Redesigning a minibinder for the minor tail protein

The target is the minor tail protein: MGDAMKPTIGRIVHYHSHGTPNGEYPQAPHAAIITAVYPAGIVGLPNNGVVYVGLCILHPTGWFFNQMVPYSDEPVPGSWSWPPHVEDDNPVR

The starting binder is: SPEEELRELIALVEKLGQSPDASEMIQGRQLLQGILIVFPLSREDIKEAIEIAEKNKARAAENIEDPFERFFVVDGYQNILNELRRLQAQ

Predicted starting complex, target first:
Amino acid sequence: MGDAMKPTIGRIVHYHSHGTPNGEYPQAPHAAIITAVYPAGIVGLPNNGVVYVGLCILHPTGWFFNQMVPYSDEPVPGSWSWPPHVEDDNPVR
Amino acid sequence: SPEEELRELIALVEKLGQSPDASEMIQGRQLLQGILIVFPLSREDIKEAIEIAEKNKARAAENIEDPFERFFVVDGYQNILNELRRLQAQ
Repeated sequence: MGDAMKPTIGRIVHYHSHGTPNGEYPQAPHAAIITAVYPAGIVGLPNNGVVYVGLCILHPTGWFFNQMVPYSDEPVPGSWSWPPHVEDDNPVR
Repeated sequence: SPEEELRELIALVEKLGQSPDASEMIQGRQLLQGILIVFPLSREDIKEAIEIAEKNKARAAENIEDPFERFFVVDGYQNILNELRRLQAQ
């Protein structure tokens, strides 16, 4: 596949949290599963050219669902992104 | 009518978010996201939804005892607010 990855239900992605105001949960990436992909132009969502998805956001102590998460290439709070490809940092490999 | 149904649902979001019960606060956050996906909102509805989301978020931050439930409600409302403000700007 020579093009950008297409979001589909069941894909594992990163969700970037805002964190809590009191700092108990910092702004951080979380593992998440795409549970819905919203078509462009769906009523109630901004028309800004990015893909919105629903997520099951996984936390070590539980999970929760968020229904309207926009895509971002950058780890912007409140967005989802593709997980980075993990590179081998061992130079003998 | 759809307009009356929408207004009743927005009022329910406010009521649930002001509940003493964390499970109802969670339901209120989920309901607001569902409303935004299903209903076209007027500019007045968007303004009201923002006010309710801010109030419910603040209450959850101060009153939900369980840190994970507090995170769920507070973080989720911040996402809702970001998107409502984008809608308001359109």

Every structure and outcome here is a computed prediction, not a laboratory measurement.

Q: Binder E83 lies against target P46, Y52, M68 and P70, hydrogen bonding to Y52. Would I regret ordering E83K?

A: Probably; predicted binding gets far worse, and the starting design remains the reference, the best so far. No reliable pose emerges, but a long, positive side chain may suit this largely nonpolar patch poorly.

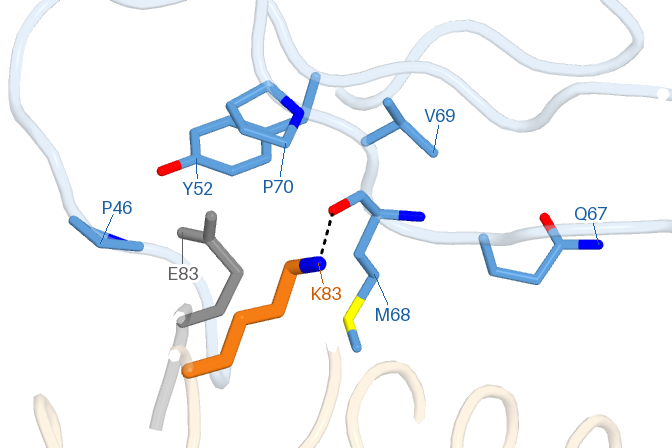
E83K is shown with the old side chain gray, the new one orange, and target residues, including Y52 and M68, blue. Each close-up shows one of several predicted models, with close polar atoms joined by dashes; the text counts only contacts that most of the models share.

Q: Binder L36 rests on target M68, while binder P67 grazes target E24 and Y25. What does L36K/P67F mean for binding?

A: Predicted binding is greatly reduced, with no dependable pose. Burying a charge against methionine could be costly, though either swap may be responsible.

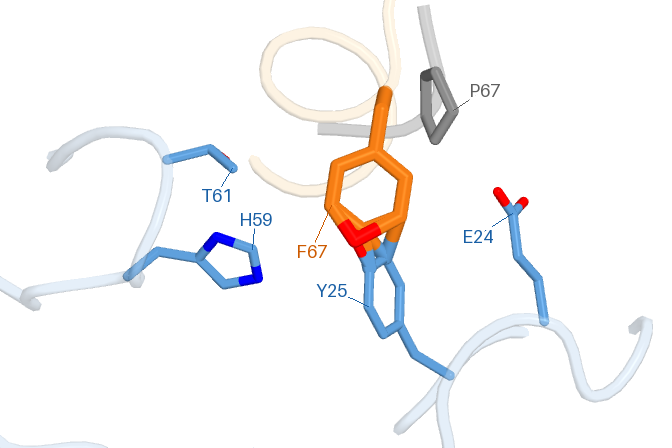
P67F is shown with target E24, Y25, H59 and T61.

Q: Binder V74 has no lasting contact with the target. Is V74W predicted to bind better?

A: No, it is predicted comparable and is not kept. The tryptophan reaches target G19 and P21, but the added contact brings no clear benefit.

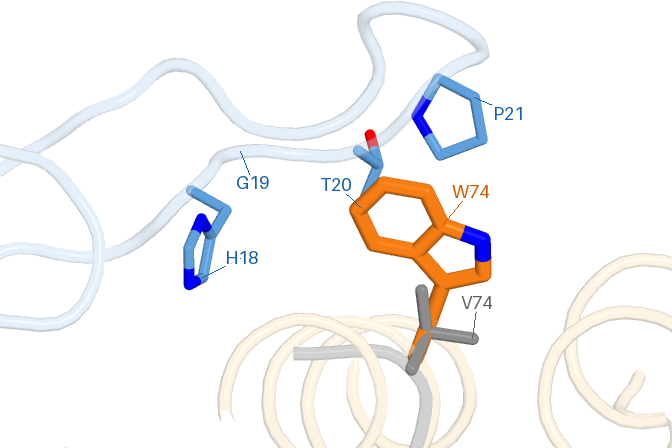
V74W is shown beside target H18 through P21.

Q: Binder P67 skims target E24 and Y25, and binder N82 skims target H18 and P77. Does P67Y/N82W impair binding?

A: Yes, predicted binding is severely impaired. The candidate cannot be placed reliably; perhaps one or both rings are too bulky for these edge positions.

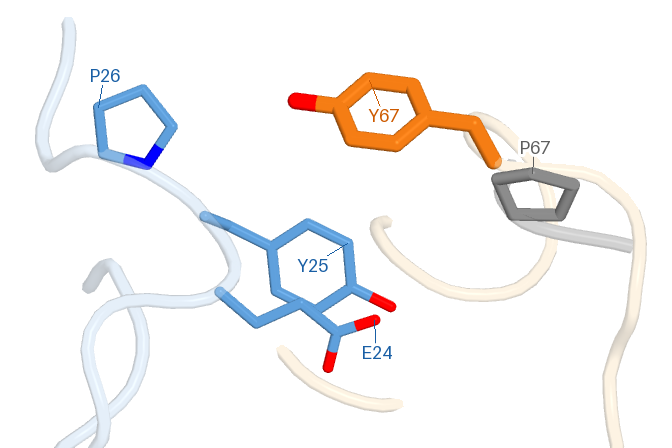
P67Y is shown with target E24, Y25 and P26.

Q: Binder R29 hydrogen bonds to the target's F65 backbone, and binder F39 brushes target V43 and G44. Binder F71 sits against target S17, T20, Y25 and F64, and binder Q78 against target H18. Would you expect R29L/F39L/F71Q/Q78E to loosen the hold?

A: Yes, the modelled hold loosens, and the pose is uncertain. Losing the binder's well-surrounded F71 ring is one plausible cause.

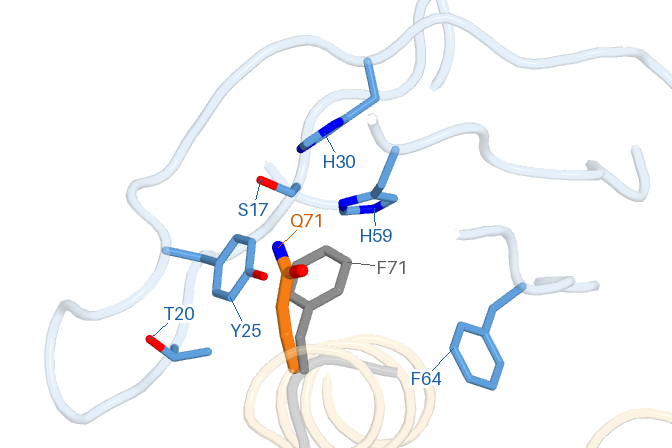
F71Q is shown among target S17, T20, Y25 and F64.

Q: R29Q/L36A/F71Q/Q78K revisits three of those binder positions, plus the leucine on target M68. What does it do to binding?

A: It sharply impairs predicted binding, leaving no trustworthy pose. Removing nonpolar surface from two binder helices may contribute, but no swap is isolated.

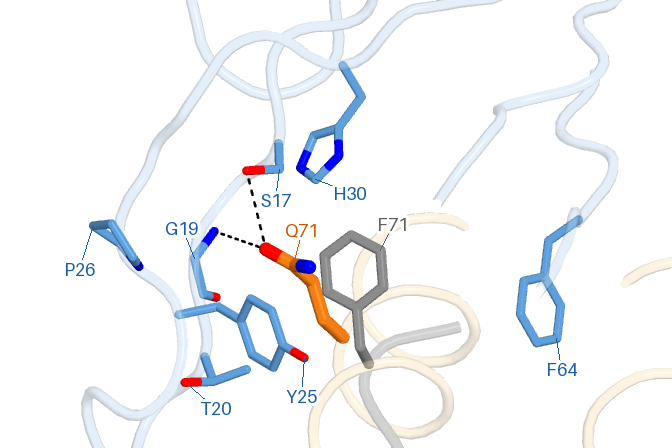
F71Q is shown with target S17, T20, Y25, H30 and F64.

Q: Binder Q33 hydrogen bonds to target N66 and the Q67 backbone, and binder D75 to target Y15 and the H18 backbone. Would I regret ordering Q33G/F71I/D75E/N82H, which also replaces the ring on target Y25 and the asparagine near target H18?

A: Probably; predicted binding gets much worse, without a convincing pose. Glycine may destabilize the helix, and the longer glutamate may misplace its hydrogen bonds.

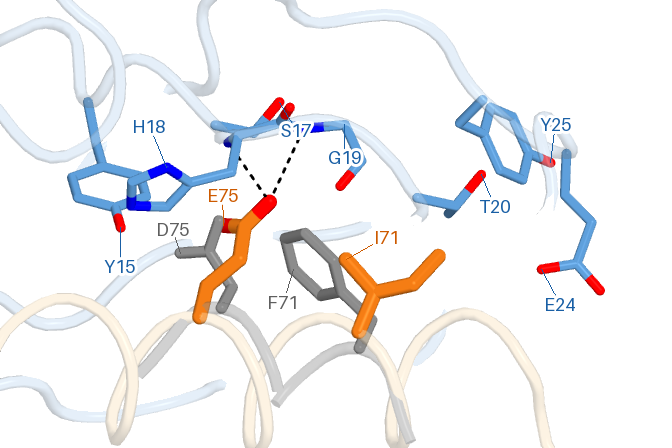
D75E and F71I are shown with target Y15, S17, H18 and Y25.

Q: Binder F39 lightly touches target V43 and G44, as binder N82 does target H18 and P77. What is the binding consequence of F39L/N82Y?

A: Predicted binding falls steeply, and no pose is dependable. Such faint original contacts do not explain the loss.

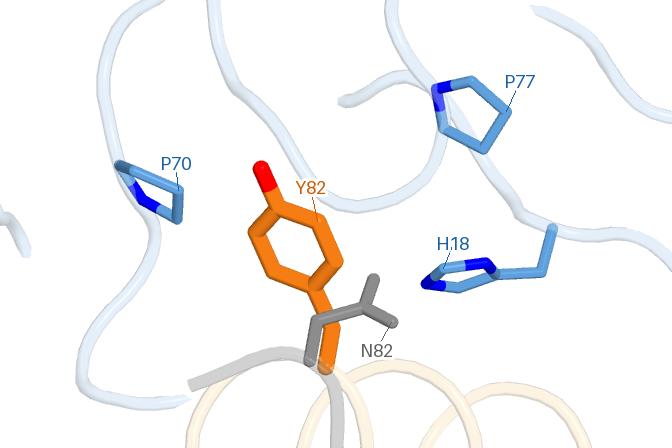
N82Y is shown with target H18, P70 and P77.

Q: Binder F68 nestles against target H59, G62, W63 and F64, and binder E83 occupies the patch around target Y52 and M68. Is F68L/E83V predicted to be the better binder?

A: No, it is predicted comparable, so the reference stands. The leucine touches only target H59 and T61, and the valine only target M68. Both swaps could be neutral, or their effects could cancel.

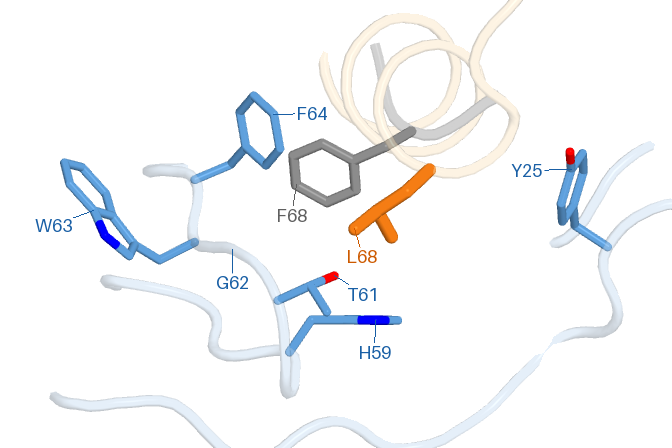
F68L is shown with target H59, T61, W63 and F64.

Q: Binder F72 leans on target F64, while binder N82 just reaches target H18 and P77. Does F72A/N82D impair binding?

A: No, it improves predicted binding and becomes the reference. The alanine still touches target F64, the aspartate hydrogen bonds to target H18, and binder F68 and F71 gain target Y25 and H30, respectively. The new bond, easier seating of the helix, or both may help.

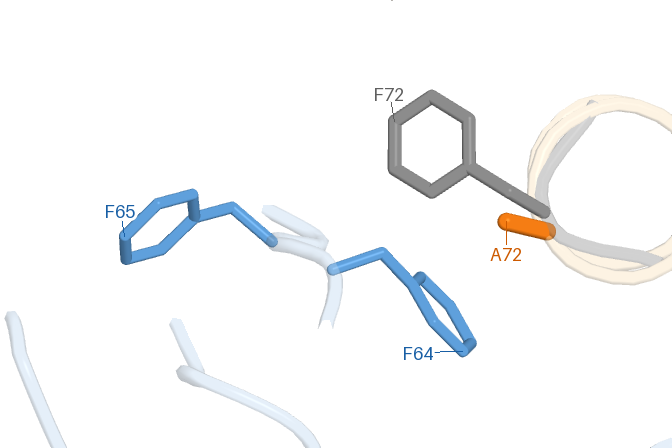
F72A is shown with target F64 and F65.

Q: Binder L36 and F71 cover target M68 and the patch around Y25, respectively, while binder D75 and N79 hydrogen bond to target Y15 and H18, among others. Would you expect L36Y/F71N/D75A/N79W to loosen the hold?

A: Yes, the predicted hold loosens drastically. No reliable pose remains, plausibly because aromatic packing and a polar network are disrupted together.

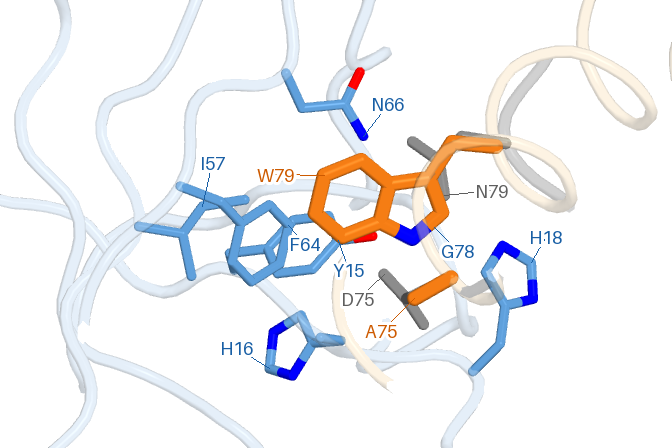
N79W and D75A, laid onto the earlier design's pose, are shown with target Y15, H18, N66 and G78.

Q: Binder E83 still contacts target P46, Y52, M68 and P70. What does E83V do alone?

A: It greatly enhances predicted binding and joins the reference. The valine touches only target M68, while binder D75 gains a hydrogen bond to target H18. Avoiding a partly buried charge probably outweighs losing the bond to target Y52. This suggests F68L masked a benefit earlier, although the reference has since changed.

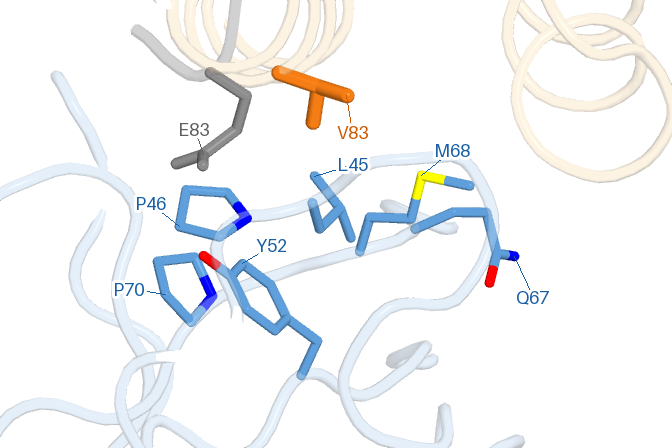
E83V is shown with target P46, Y52, M68 and P70.

Q: Binder F68 now spans target Y25, H59 and G62 through F64, and binder Q78 meets target H18. Binder L87 rests on target G44 and L45, and binder Q90 grazes target G44 and P46. Would I regret ordering F68W/Q78L/L87A/Q90R?

A: Probably; predicted binding gets far worse. The tryptophan misses target Y25 and W63, and the alanine loses steady contact. The new leucine keeps target H18, and the arginine only brushes target P46. Poorer packing at both ends of the helix may be responsible.

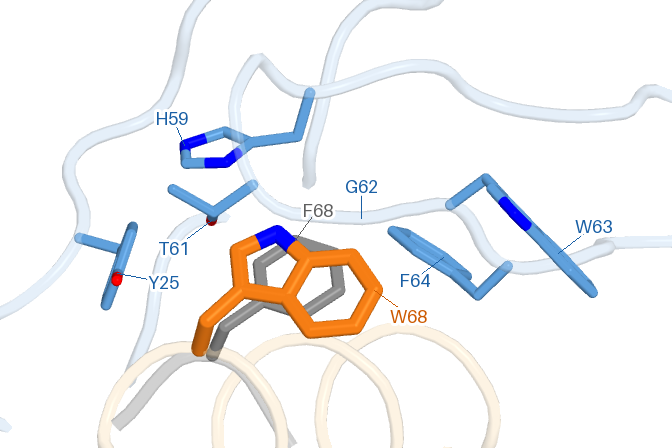
F68W is shown with target Y25, H59, W63 and F64.

Q: Binder V74 now just reaches target P21. What does V74W mean for binding in this setting?

A: Predicted binding is essentially unaltered, and the swap is not kept. The tryptophan covers target T20 and P21 and hydrogen bonds to the G19 backbone. Lost contacts elsewhere, with target N66 and Y25, may offset this.

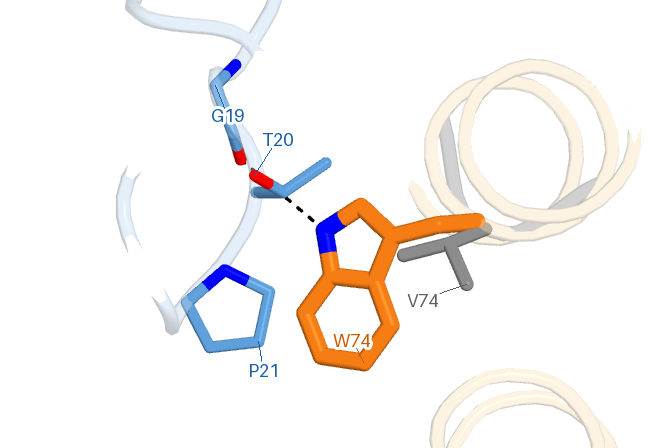
V74W is shown with target G19, T20 and P21.

Q: Binder R29 bonds to the target's F65 backbone, binder F68 and A72 share target F64, and binder Q78 touches target H18. Is R29S/F68Y/A72N/Q78H predicted to bind better?

A: No, it is predicted worse. The serine loses contact, the tyrosine keeps only target H59, and the histidine stays on target H18. The asparagine adds a hydrogen bond to target H59, apparently too little to repay the lost contacts.

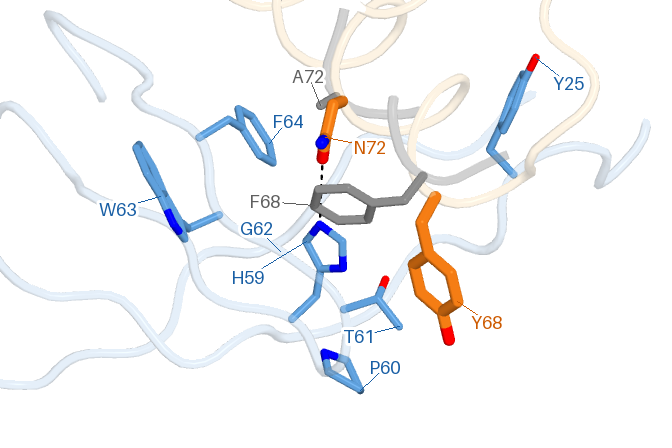
F68Y and A72N are shown with target H59, G62, W63 and F64.

Q: Binder R7, N56 and V73 make no lasting target contact, and binder V74 grazes target P21. Does R7Q/N56D/V73A/V74W impair binding?

A: No, it improves predicted binding and becomes the reference. The tryptophan again bonds to the target's G19 backbone and covers T20 and P21, while the other three stay off the interface. Since V74W alone changes little, they presumably contribute, but the contacts do not explain how.

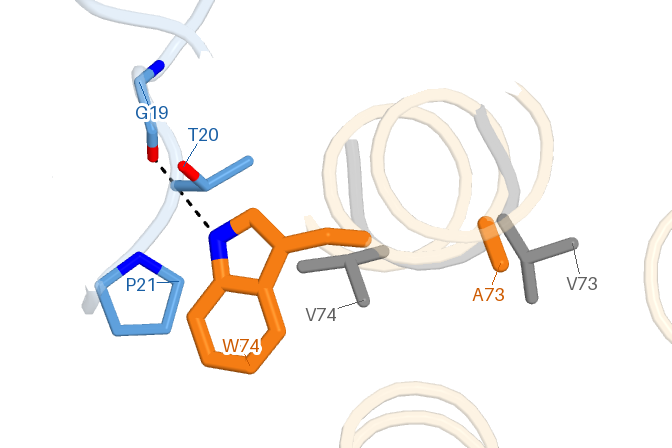
V74W and V73A are shown with target G19, T20 and P21.

The best design carries R7Q/N56D/F72A/V73A/V74W/N82D/E83V and is predicted to bind far better than the start: SPEEELQELIALVEKLGQSPDASEMIQGRQLLQGILIVFPLSREDIKEAIEIAEKDKARAAENIEDPFERFAAWDGYQNILDVLRRLQAQ

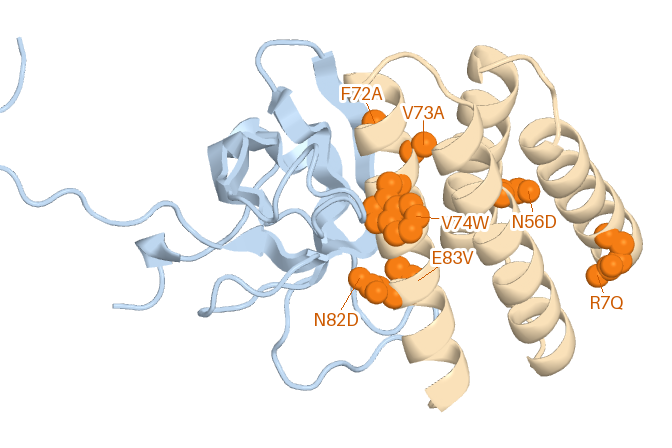
The final complex is shown with the target pale blue, the binder pale orange, and side chains changed from the start as orange spheres.

The predictions favor an interface carried by the binder's fourth helix. They favor phenylalanine at binder positions 68 and 71, on the ring-rich surface around target Y25, H59 and F64, with a small alanine at binder position 72. Around target Y15, H18 and N66, they favor short hydrogen-bonding side chains: binder D75, N79 and D82. The clearest preference is for a small nonpolar valine at binder position 83, against target M68. Binder Q33, L36 and I37 add support along target F65 through M68, binder R70 forms a salt bridge with target E24, and binder L87 covers target G44 and L45. Tryptophan fits at binder position 74 but brings no clear gain alone.

On the binder, the predictions disfavor lysine at 83. More tentatively, since these swaps come in groups, they disfavor aromatic rings at 67 or 82 and replacing L36, F68, F71 or D75.